# Mutations at the interface of a minibinder against a *Perkinsus olseni* protein

The starting design was a helical minibinder of 71 residues, modelled against an immunoglobulin superfamily DCC subclass member from *Perkinsus olseni*.

Target sequence (possibly a single domain): MYFFVNALVIALVAANNACNDVDKNTINGQLFPGYLWHCSKDALLAPKKLIPKCLEEGCGLTDKCAQCFGDFGQCGLSCVEQCLVKPSDPACKACMDKNNCNAPLLTCTGLSQIMPAPTKVSMQCK

Starting design: QEAELRRLYRRMRRLARRLPGDPNAEFIARIVDFILYDEDGNERMSEKRKIEMLEIIIEAAEKYLERKKNQ

A model of the two together, with the target as the first chain:
Amino acid sequence: MYFFVNALVIALVAANNACNDVDKNTINGQLFPGYLWHCSKDALLAPKKLIPKCLEEGCGLTDKCAQCFGDFGQCGLSCVEQCLVKPSDPACKACMDKNNCNAPLLTCTGLSQIMPAPTKVSMQCK
Amino acid sequence: QEAELRRLYRRMRRLARRLPGDPNAEFIARIVDFILYDEDGNERMSEKRKIEMLEIIIEAAEKYLERKKNQ
């Protein structure tokens, strides 16, 4: 009972490797960081709900993969001061790490590293 | 520049009143107030950066309200 329950709880708590190979290719594209920034600004009032829709519509990400970025954006609300205008500012990454936003994104998506911070917004995902 | 910042802040406050009880809107509004009007009088960022932030936040709030109207 004890060991079985603990193992089951761990498996149910964390989304893991939700992005398939096609999703990962899209995320590794040159325009994705700038498009994610666009989605994040646009969805600022409801990032968990609206960022996934923006990524599904513009990038064609699968829903489970897109939800990882919704959770990432929701976590990132604590870092609006550091990240909103200049996500490439080192203060942005420091805030996102301090608030434990970056590591869960890697676990959720299955990516080996976080996307580079954008220096310009993109209205296109690809 | 100071006049533009005051105009944008008033517009943000008016938009916030149209989103009563929304936890994300309340959280962002509190952060904006803290950033713009530091209690110690210290500026956390330039007036240009404050204007850039308010413009992004206002645009997001307007789009969010428009989505609610179309539901």

Binder helix 2 lay against target Leu44, Leu45 and Leu77, while helix 4 ran from target Val85 past Leu84 and Leu44 to Leu50. Salt bridges flanked this hydrophobic surface, joining binder Arg44 to target Glu81, and binder Lys63 and Arg67 to target Asp42.

No binding was measured; all structures and effects came from a structure prediction model. Each variant was made from the best design so far, termed the template, and compared with it. Residues belong to the binder unless identified as the target's.

## 1. Arg44Leu and Lys63Asp

Arg44 and Lys63 formed salt bridges with target Glu81 and Asp42, respectively. With Arg44Leu and Lys63Asp, predicted affinity was greatly lowered. The binder could not be placed reliably. Losing both positive charges and setting an acid beside target Asp42 probably contributed, although the effects were not separated.

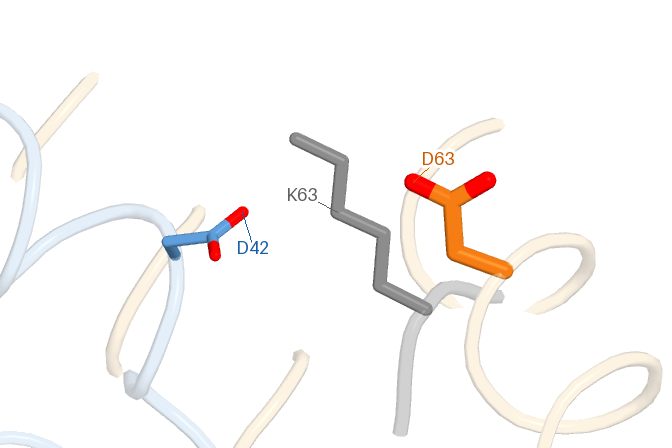
Lys63Asp is overlaid on the template's pose near target Asp42, with the old side chain gray, the new orange and target residues blue. These views use one predicted model apiece and draw its polar contacts as dashes; the text goes by what most predictions agree on, which may be fewer bonds.

## 2. Ile35Val

Ile35, in helix 2, rested against target Glu81. The prediction for Ile35Val was that binding went down. Valine made no persistent contact, probably being too short, and Phe34 met target Glu81 instead.

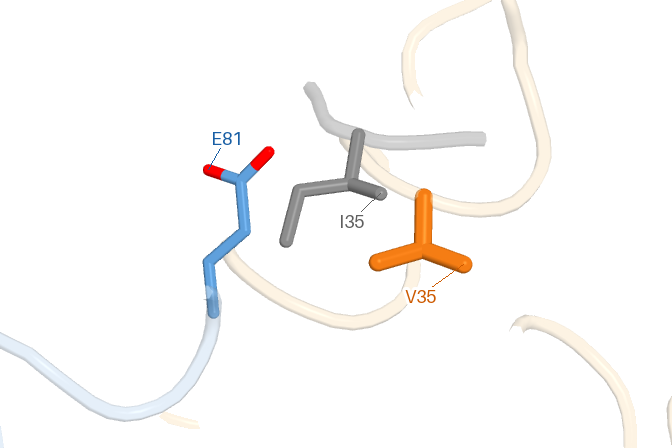
Ile35Val is shown beside target Glu81.

## 3. Tyr64Thr

Tyr64, in helix 4, covered target Leu45, Ala46 and Leu50. The computed verdict on Tyr64Thr was sharply reduced binding. No dependable pose emerged, suggesting that small, polar threonine could not replace the ring on this nonpolar patch.

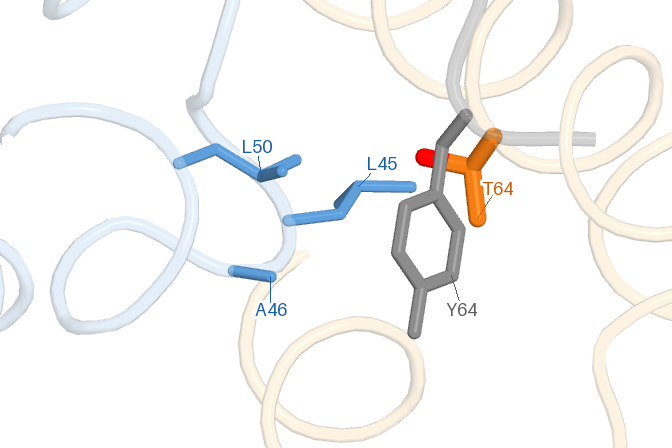
Tyr64Thr is shown with target Leu45, Ala46 and Leu50.

## 4. Arg67Tyr

Arg67, late in helix 4, paired with target Asp42 and touched target Leu50. Swapping in tyrosine gave a stronger predicted binder, which became the template. Tyr67 lost the salt bridge but kept contact with target Leu50, whose hydrocarbon side chain may suit a ring better.

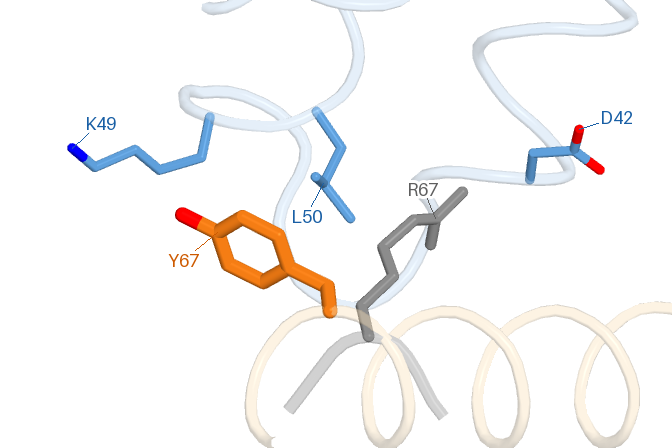
Arg67Tyr is shown with target Asp42, Lys49 and Leu50.

## 5. Ile57Tyr

Ile57, in helix 4, touched target Leu44. With Ile57Tyr, modelled affinity was lowered. Tyrosine kept that contact and Tyr67 reached target Lys49, but Met53 left target Val80, perhaps because the added bulk shifted the helix.

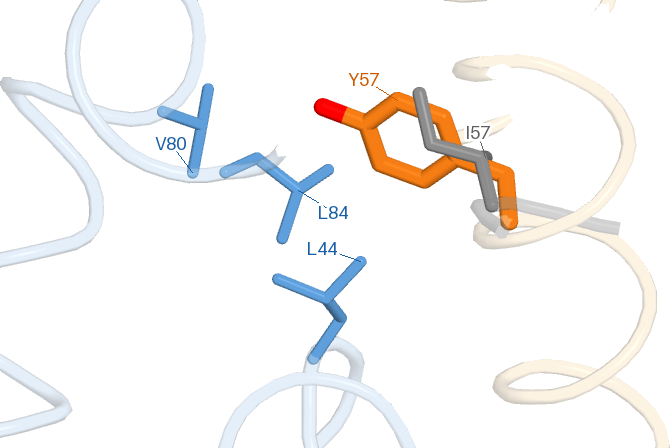
Ile57Tyr is shown with target Leu44, Val80 and Leu84.

## 6. Arg44Phe

Arg44, in helix 3, formed an ion pair with target Glu81. For Arg44Phe, predicted binding was down. The ring lay against the glutamate but could not complement its charge, the likely cause of the loss.

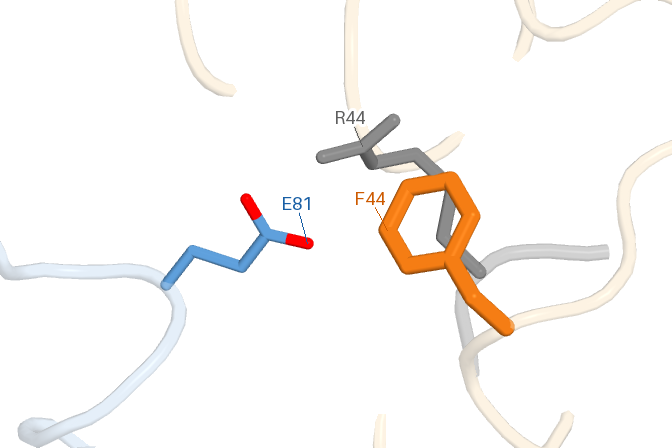
Arg44Phe is shown beside target Glu81.

## 7. Asp22Phe and Asn24His

Loop residue Asp22 grazed target Leu45, while Asn24, in helix 2, hydrogen-bonded to that leucine's backbone and to target Gln74. The verdict on Asp22Phe with Asn24His was much weaker predicted binding. The complex was left uncertain. Histidine may not reproduce the amide's two hydrogen bonds, but either mutation could have been responsible.

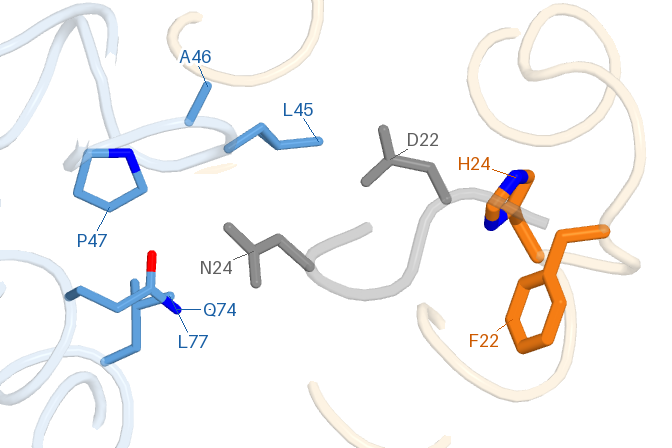
Asn24His and Asp22Phe are overlaid on the template's pose near target Leu45, Gln74 and Leu77.

## 8. Ala60Met

Ala60, in helix 4, faced target Leu44. With methionine swapped in, the design ended up a far weaker predicted binder. It had no well-defined placement, plausibly because only a small side chain fitted here.

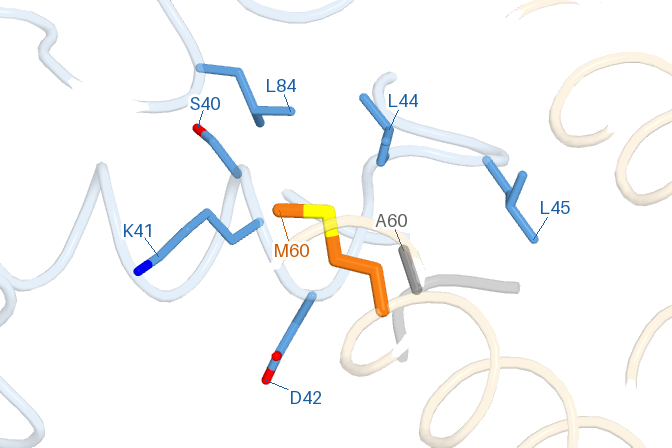
Ala60Met is shown with target residues including Lys41, Leu44 and Leu84.

## 9. Lys63His

Lys63, in helix 4, lay against target Asp42. With Lys63His, computed affinity was greatly lowered. Histidine hydrogen-bonded to that aspartate's side chain and backbone, Ile31 met target Val80, and Glu59 moved clear of the like-charged target Asp42. Losing the lysine's charge and the distant Arg44 salt bridge may have outweighed these apparent gains.

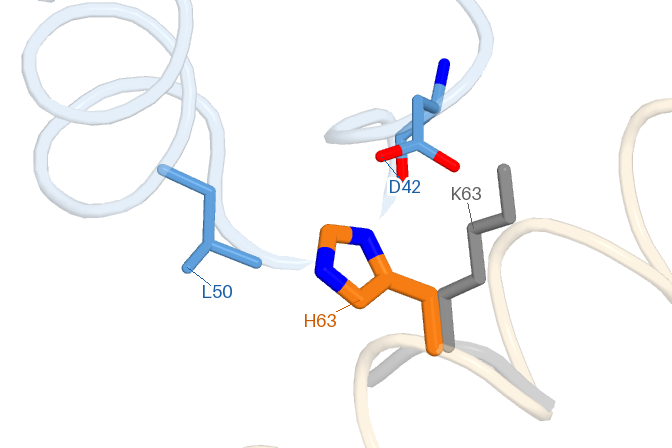
Lys63His is shown with target Asp42 and Leu50.

## 10. Arg44Asn and Ile56Asp

Arg44 paired with target Glu81, and Ile56, in helix 4, contacted target Lys41 and Leu84. The prediction for Arg44Asn with Ile56Asp was that binding fell steeply. No reliable arrangement was found. Breaking the salt bridge and placing a charge against leucine could each have been costly.

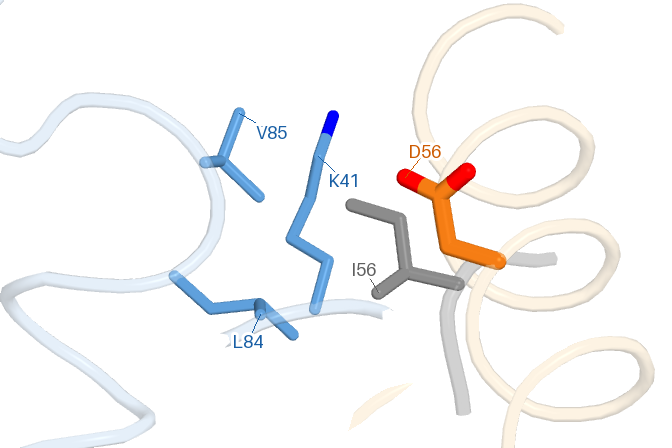
Ile56Asp is shown with target Lys41, Leu84 and Val85.

## 11. Met45Phe and Tyr67Phe

Loop residue Met45 touched target Glu81, and Tyr67 touched target Leu50. The modelled verdict on Met45Phe with Tyr67Phe was reduced binding. Both contacts persisted, Phe67 reached target Lys49, and Phe34 replaced Ile35 against target Glu81. However, Met53 and Ile57 lost target Val80 and Leu44, respectively, suggesting poorer packing that could not be assigned to either mutation.

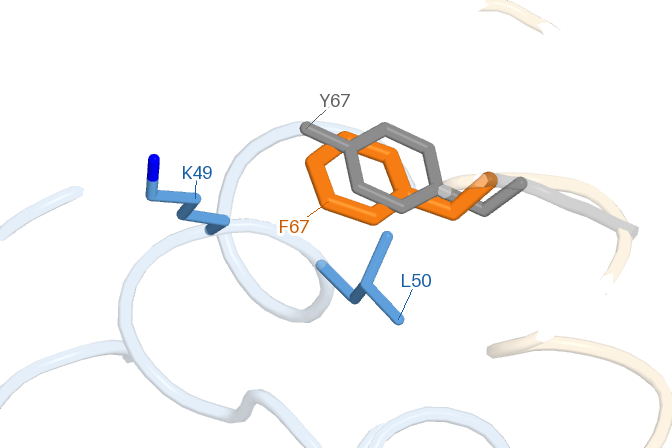
Tyr67Phe is shown with target Lys49 and Leu50.

## 12. Ala61Lys

Ala61, in helix 4, contacted target Leu45. Swapping in lysine left predicted binding much like that of the template, which was retained. Lys61 kept the contact, although Ile57 lost target Leu44. The lysine's charged tip may have reached solvent.

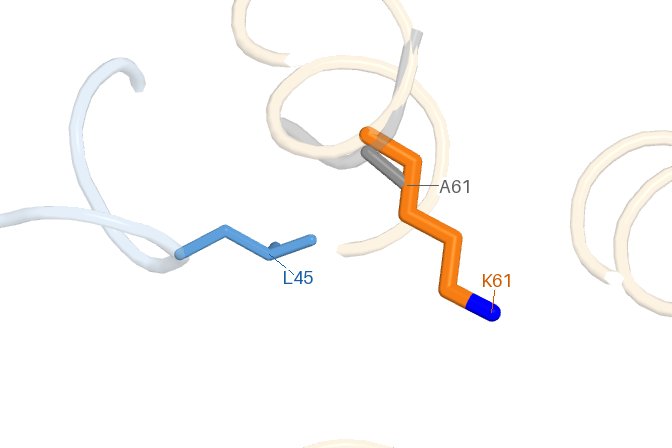
Ala61Lys is shown beside target Leu45.

## 13. Ala25Val and Phe27Leu

In helix 2, Ala25 brushed target Leu45 and Phe27 rested on target Leu77. With Ala25Val and Phe27Leu, predicted affinity was raised, and both were carried forward. Local contacts were essentially unchanged, while Tyr67 gained target Lys49. The contacts did not clearly explain the improvement or identify which mutation mattered.

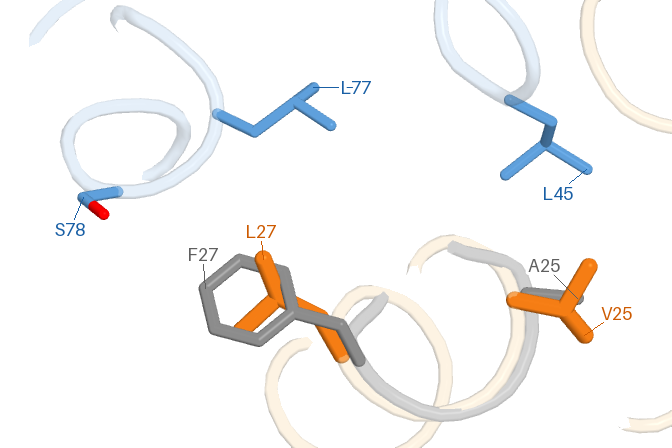
Phe27Leu and Ala25Val are shown with target Leu45, Leu77 and Ser78.

## 14. Ile56Leu and Tyr67Arg

Ile56 lay against target Lys41 and Leu84, and Tyr67 against target Lys49 and Leu50. For Ile56Leu with Tyr67Arg, computed binding was sharply down. The binder's position became uncertain. Reversing the earlier gain at position 67 probably contributed, and leucine's different branching may have added to the loss.

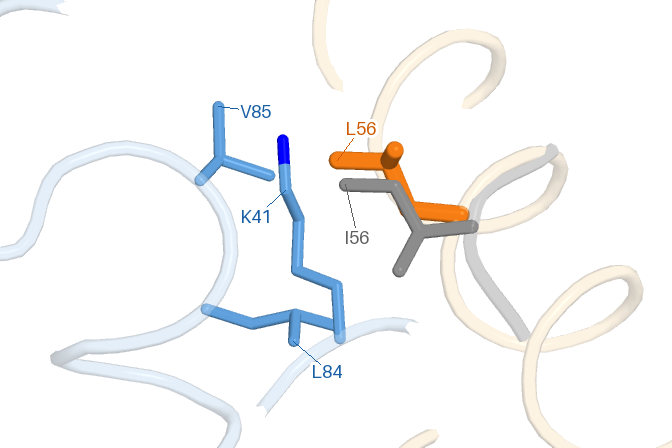
Ile56Leu is overlaid on the template's pose near target Lys41, Leu84 and Val85.

## 15. Met53Phe

Met53, in helix 4, contacted target Val80 and Val85. The verdict on Met53Phe was greatly reduced predicted binding. Phenylalanine kept both contacts and added target Glu81 and Leu84, but Asn24 lost its hydrogen bond to target Gln74, and both Asn24 and Leu27 left target Leu77. The rigid ring may have levered helix 2 away.

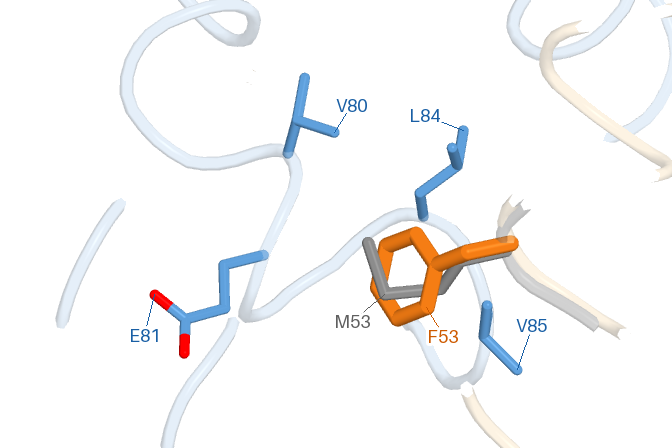
Met53Phe is shown with target Val80, Glu81, Leu84 and Val85.

## 16. Arg49Glu

Arg49, early in helix 4, touched target Val85. Swapping in glutamate produced a stronger predicted binder and a new template. Glu49 kept that contact and formed a salt bridge with target Lys86, probably replacing repulsion with attraction.

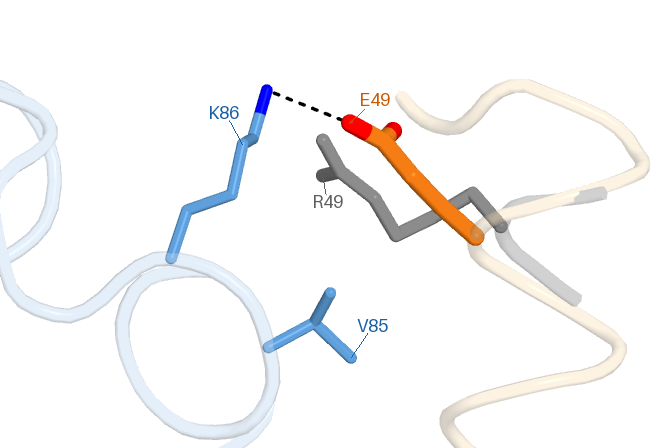
Arg49Glu is shown with target Val85 and Lys86.

## 17. Ala61Leu and Tyr64Phe

Ala61 lightly touched target Leu45, and Tyr64 covered target Leu45 and Ala46. With Ala61Leu and Tyr64Phe, modelled affinity was neither appreciably raised nor lowered, and the template stood. Phe64 preserved the ring's contacts, Leu61 settled against target Leu45, and Ile57 gained target Leu84. The extra packing apparently added little.

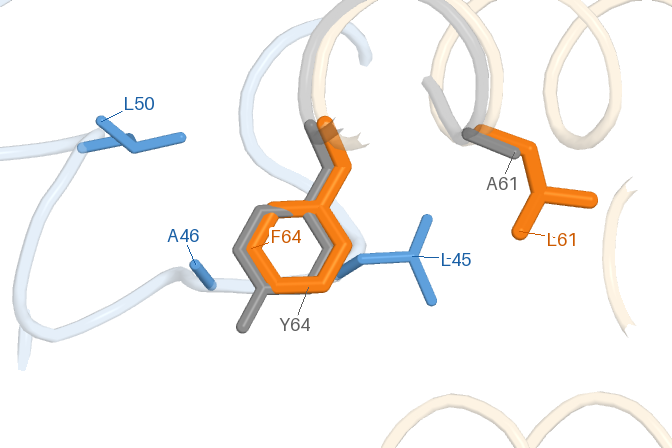
Tyr64Phe and Ala61Leu are shown with target Leu45, Ala46 and Leu50.

## 18. Tyr64Phe

Tyr64, still against target Leu45 and Ala46, was next mutated alone. For Tyr64Phe, predicted binding was roughly flat, and the mutation was not kept. Phenylalanine held both contacts, suggesting that the hydroxyl was dispensable. Elsewhere, Ile31 gained target Ser78 and Tyr67 lost target Lys49.

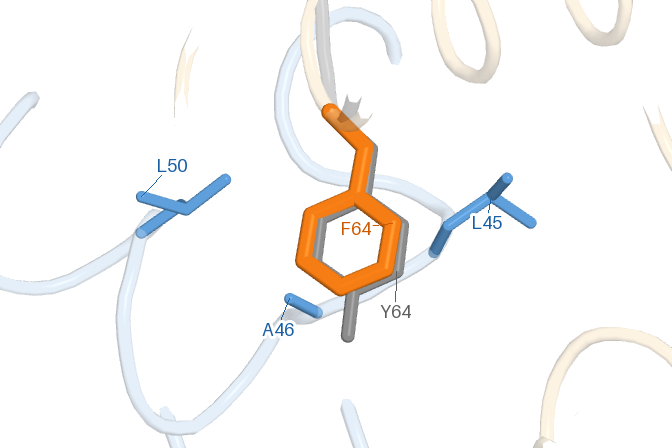
Tyr64Phe is shown with target Leu45, Ala46 and Leu50.

## 19. Asp38Gln

Loop residue Asp38 had no consistent contact with the target. The computed verdict on Asp38Gln was essentially unchanged binding, so the template remained. Gln38 hydrogen-bonded to target Glu81, perhaps merely replacing bonds to water.

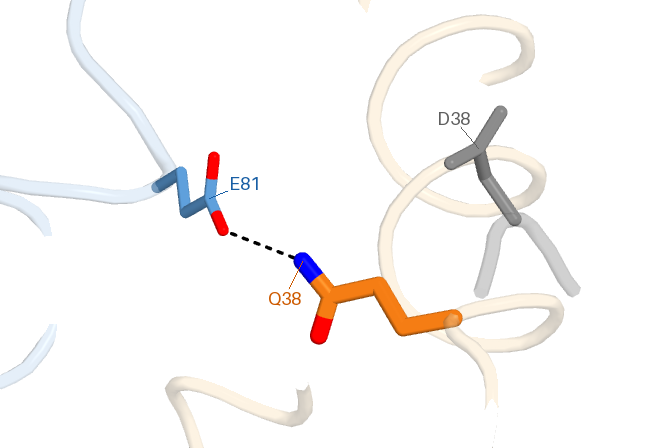
Asp38Gln is shown beside target Glu81.

## Final design and target preferences

The best design was variant 16, carrying Ala25Val, Phe27Leu, Arg49Glu and Arg67Tyr. It was predicted to bind far better than the starting design, with a confidently modelled interface.

Final sequence: QEAELRRLYRRMRRLARRLPGDPNVELIARIVDFILYDEDGNERMSEKEKIEMLEIIIEAAEKYLEYKKNQ

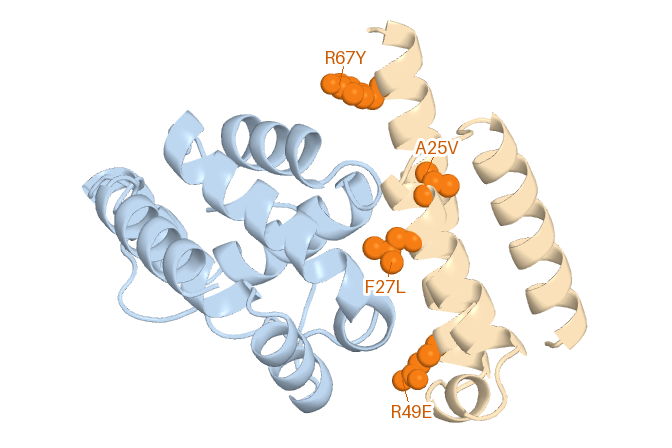
The final complex is shown with the target pale blue, the binder pale orange and side chains differing from the start as orange spheres.

The predictions favored a closely fitted hydrophobic center, with Ile56 against target Lys41 and Leu84, a small Ala60 against target Leu44, and flexible methionine at 53. They favored aromatic rings at 64, over target Leu45 and Ala46, and at 67, where tyrosine met target Lys49 and Leu50. In helix 2, they supported Val25 and Leu27 as a pair, isoleucine over valine at 35, and retaining Asn24 for its hydrogen bonds to target Gln74 and the target Leu45 backbone.

Around this center, the preferred charges were complementary: Arg44 for target Glu81, Lys63 for target Asp42 and Glu49 for target Lys86. Positions 38 and 61 tolerated the substitutions tried without benefit. The predictions argued against aromatic bulk at 53 or 57, a long side chain at 60, loss of the ring at 64, and loss of positive charge at 44 or 63, even where a replacement made more local contacts.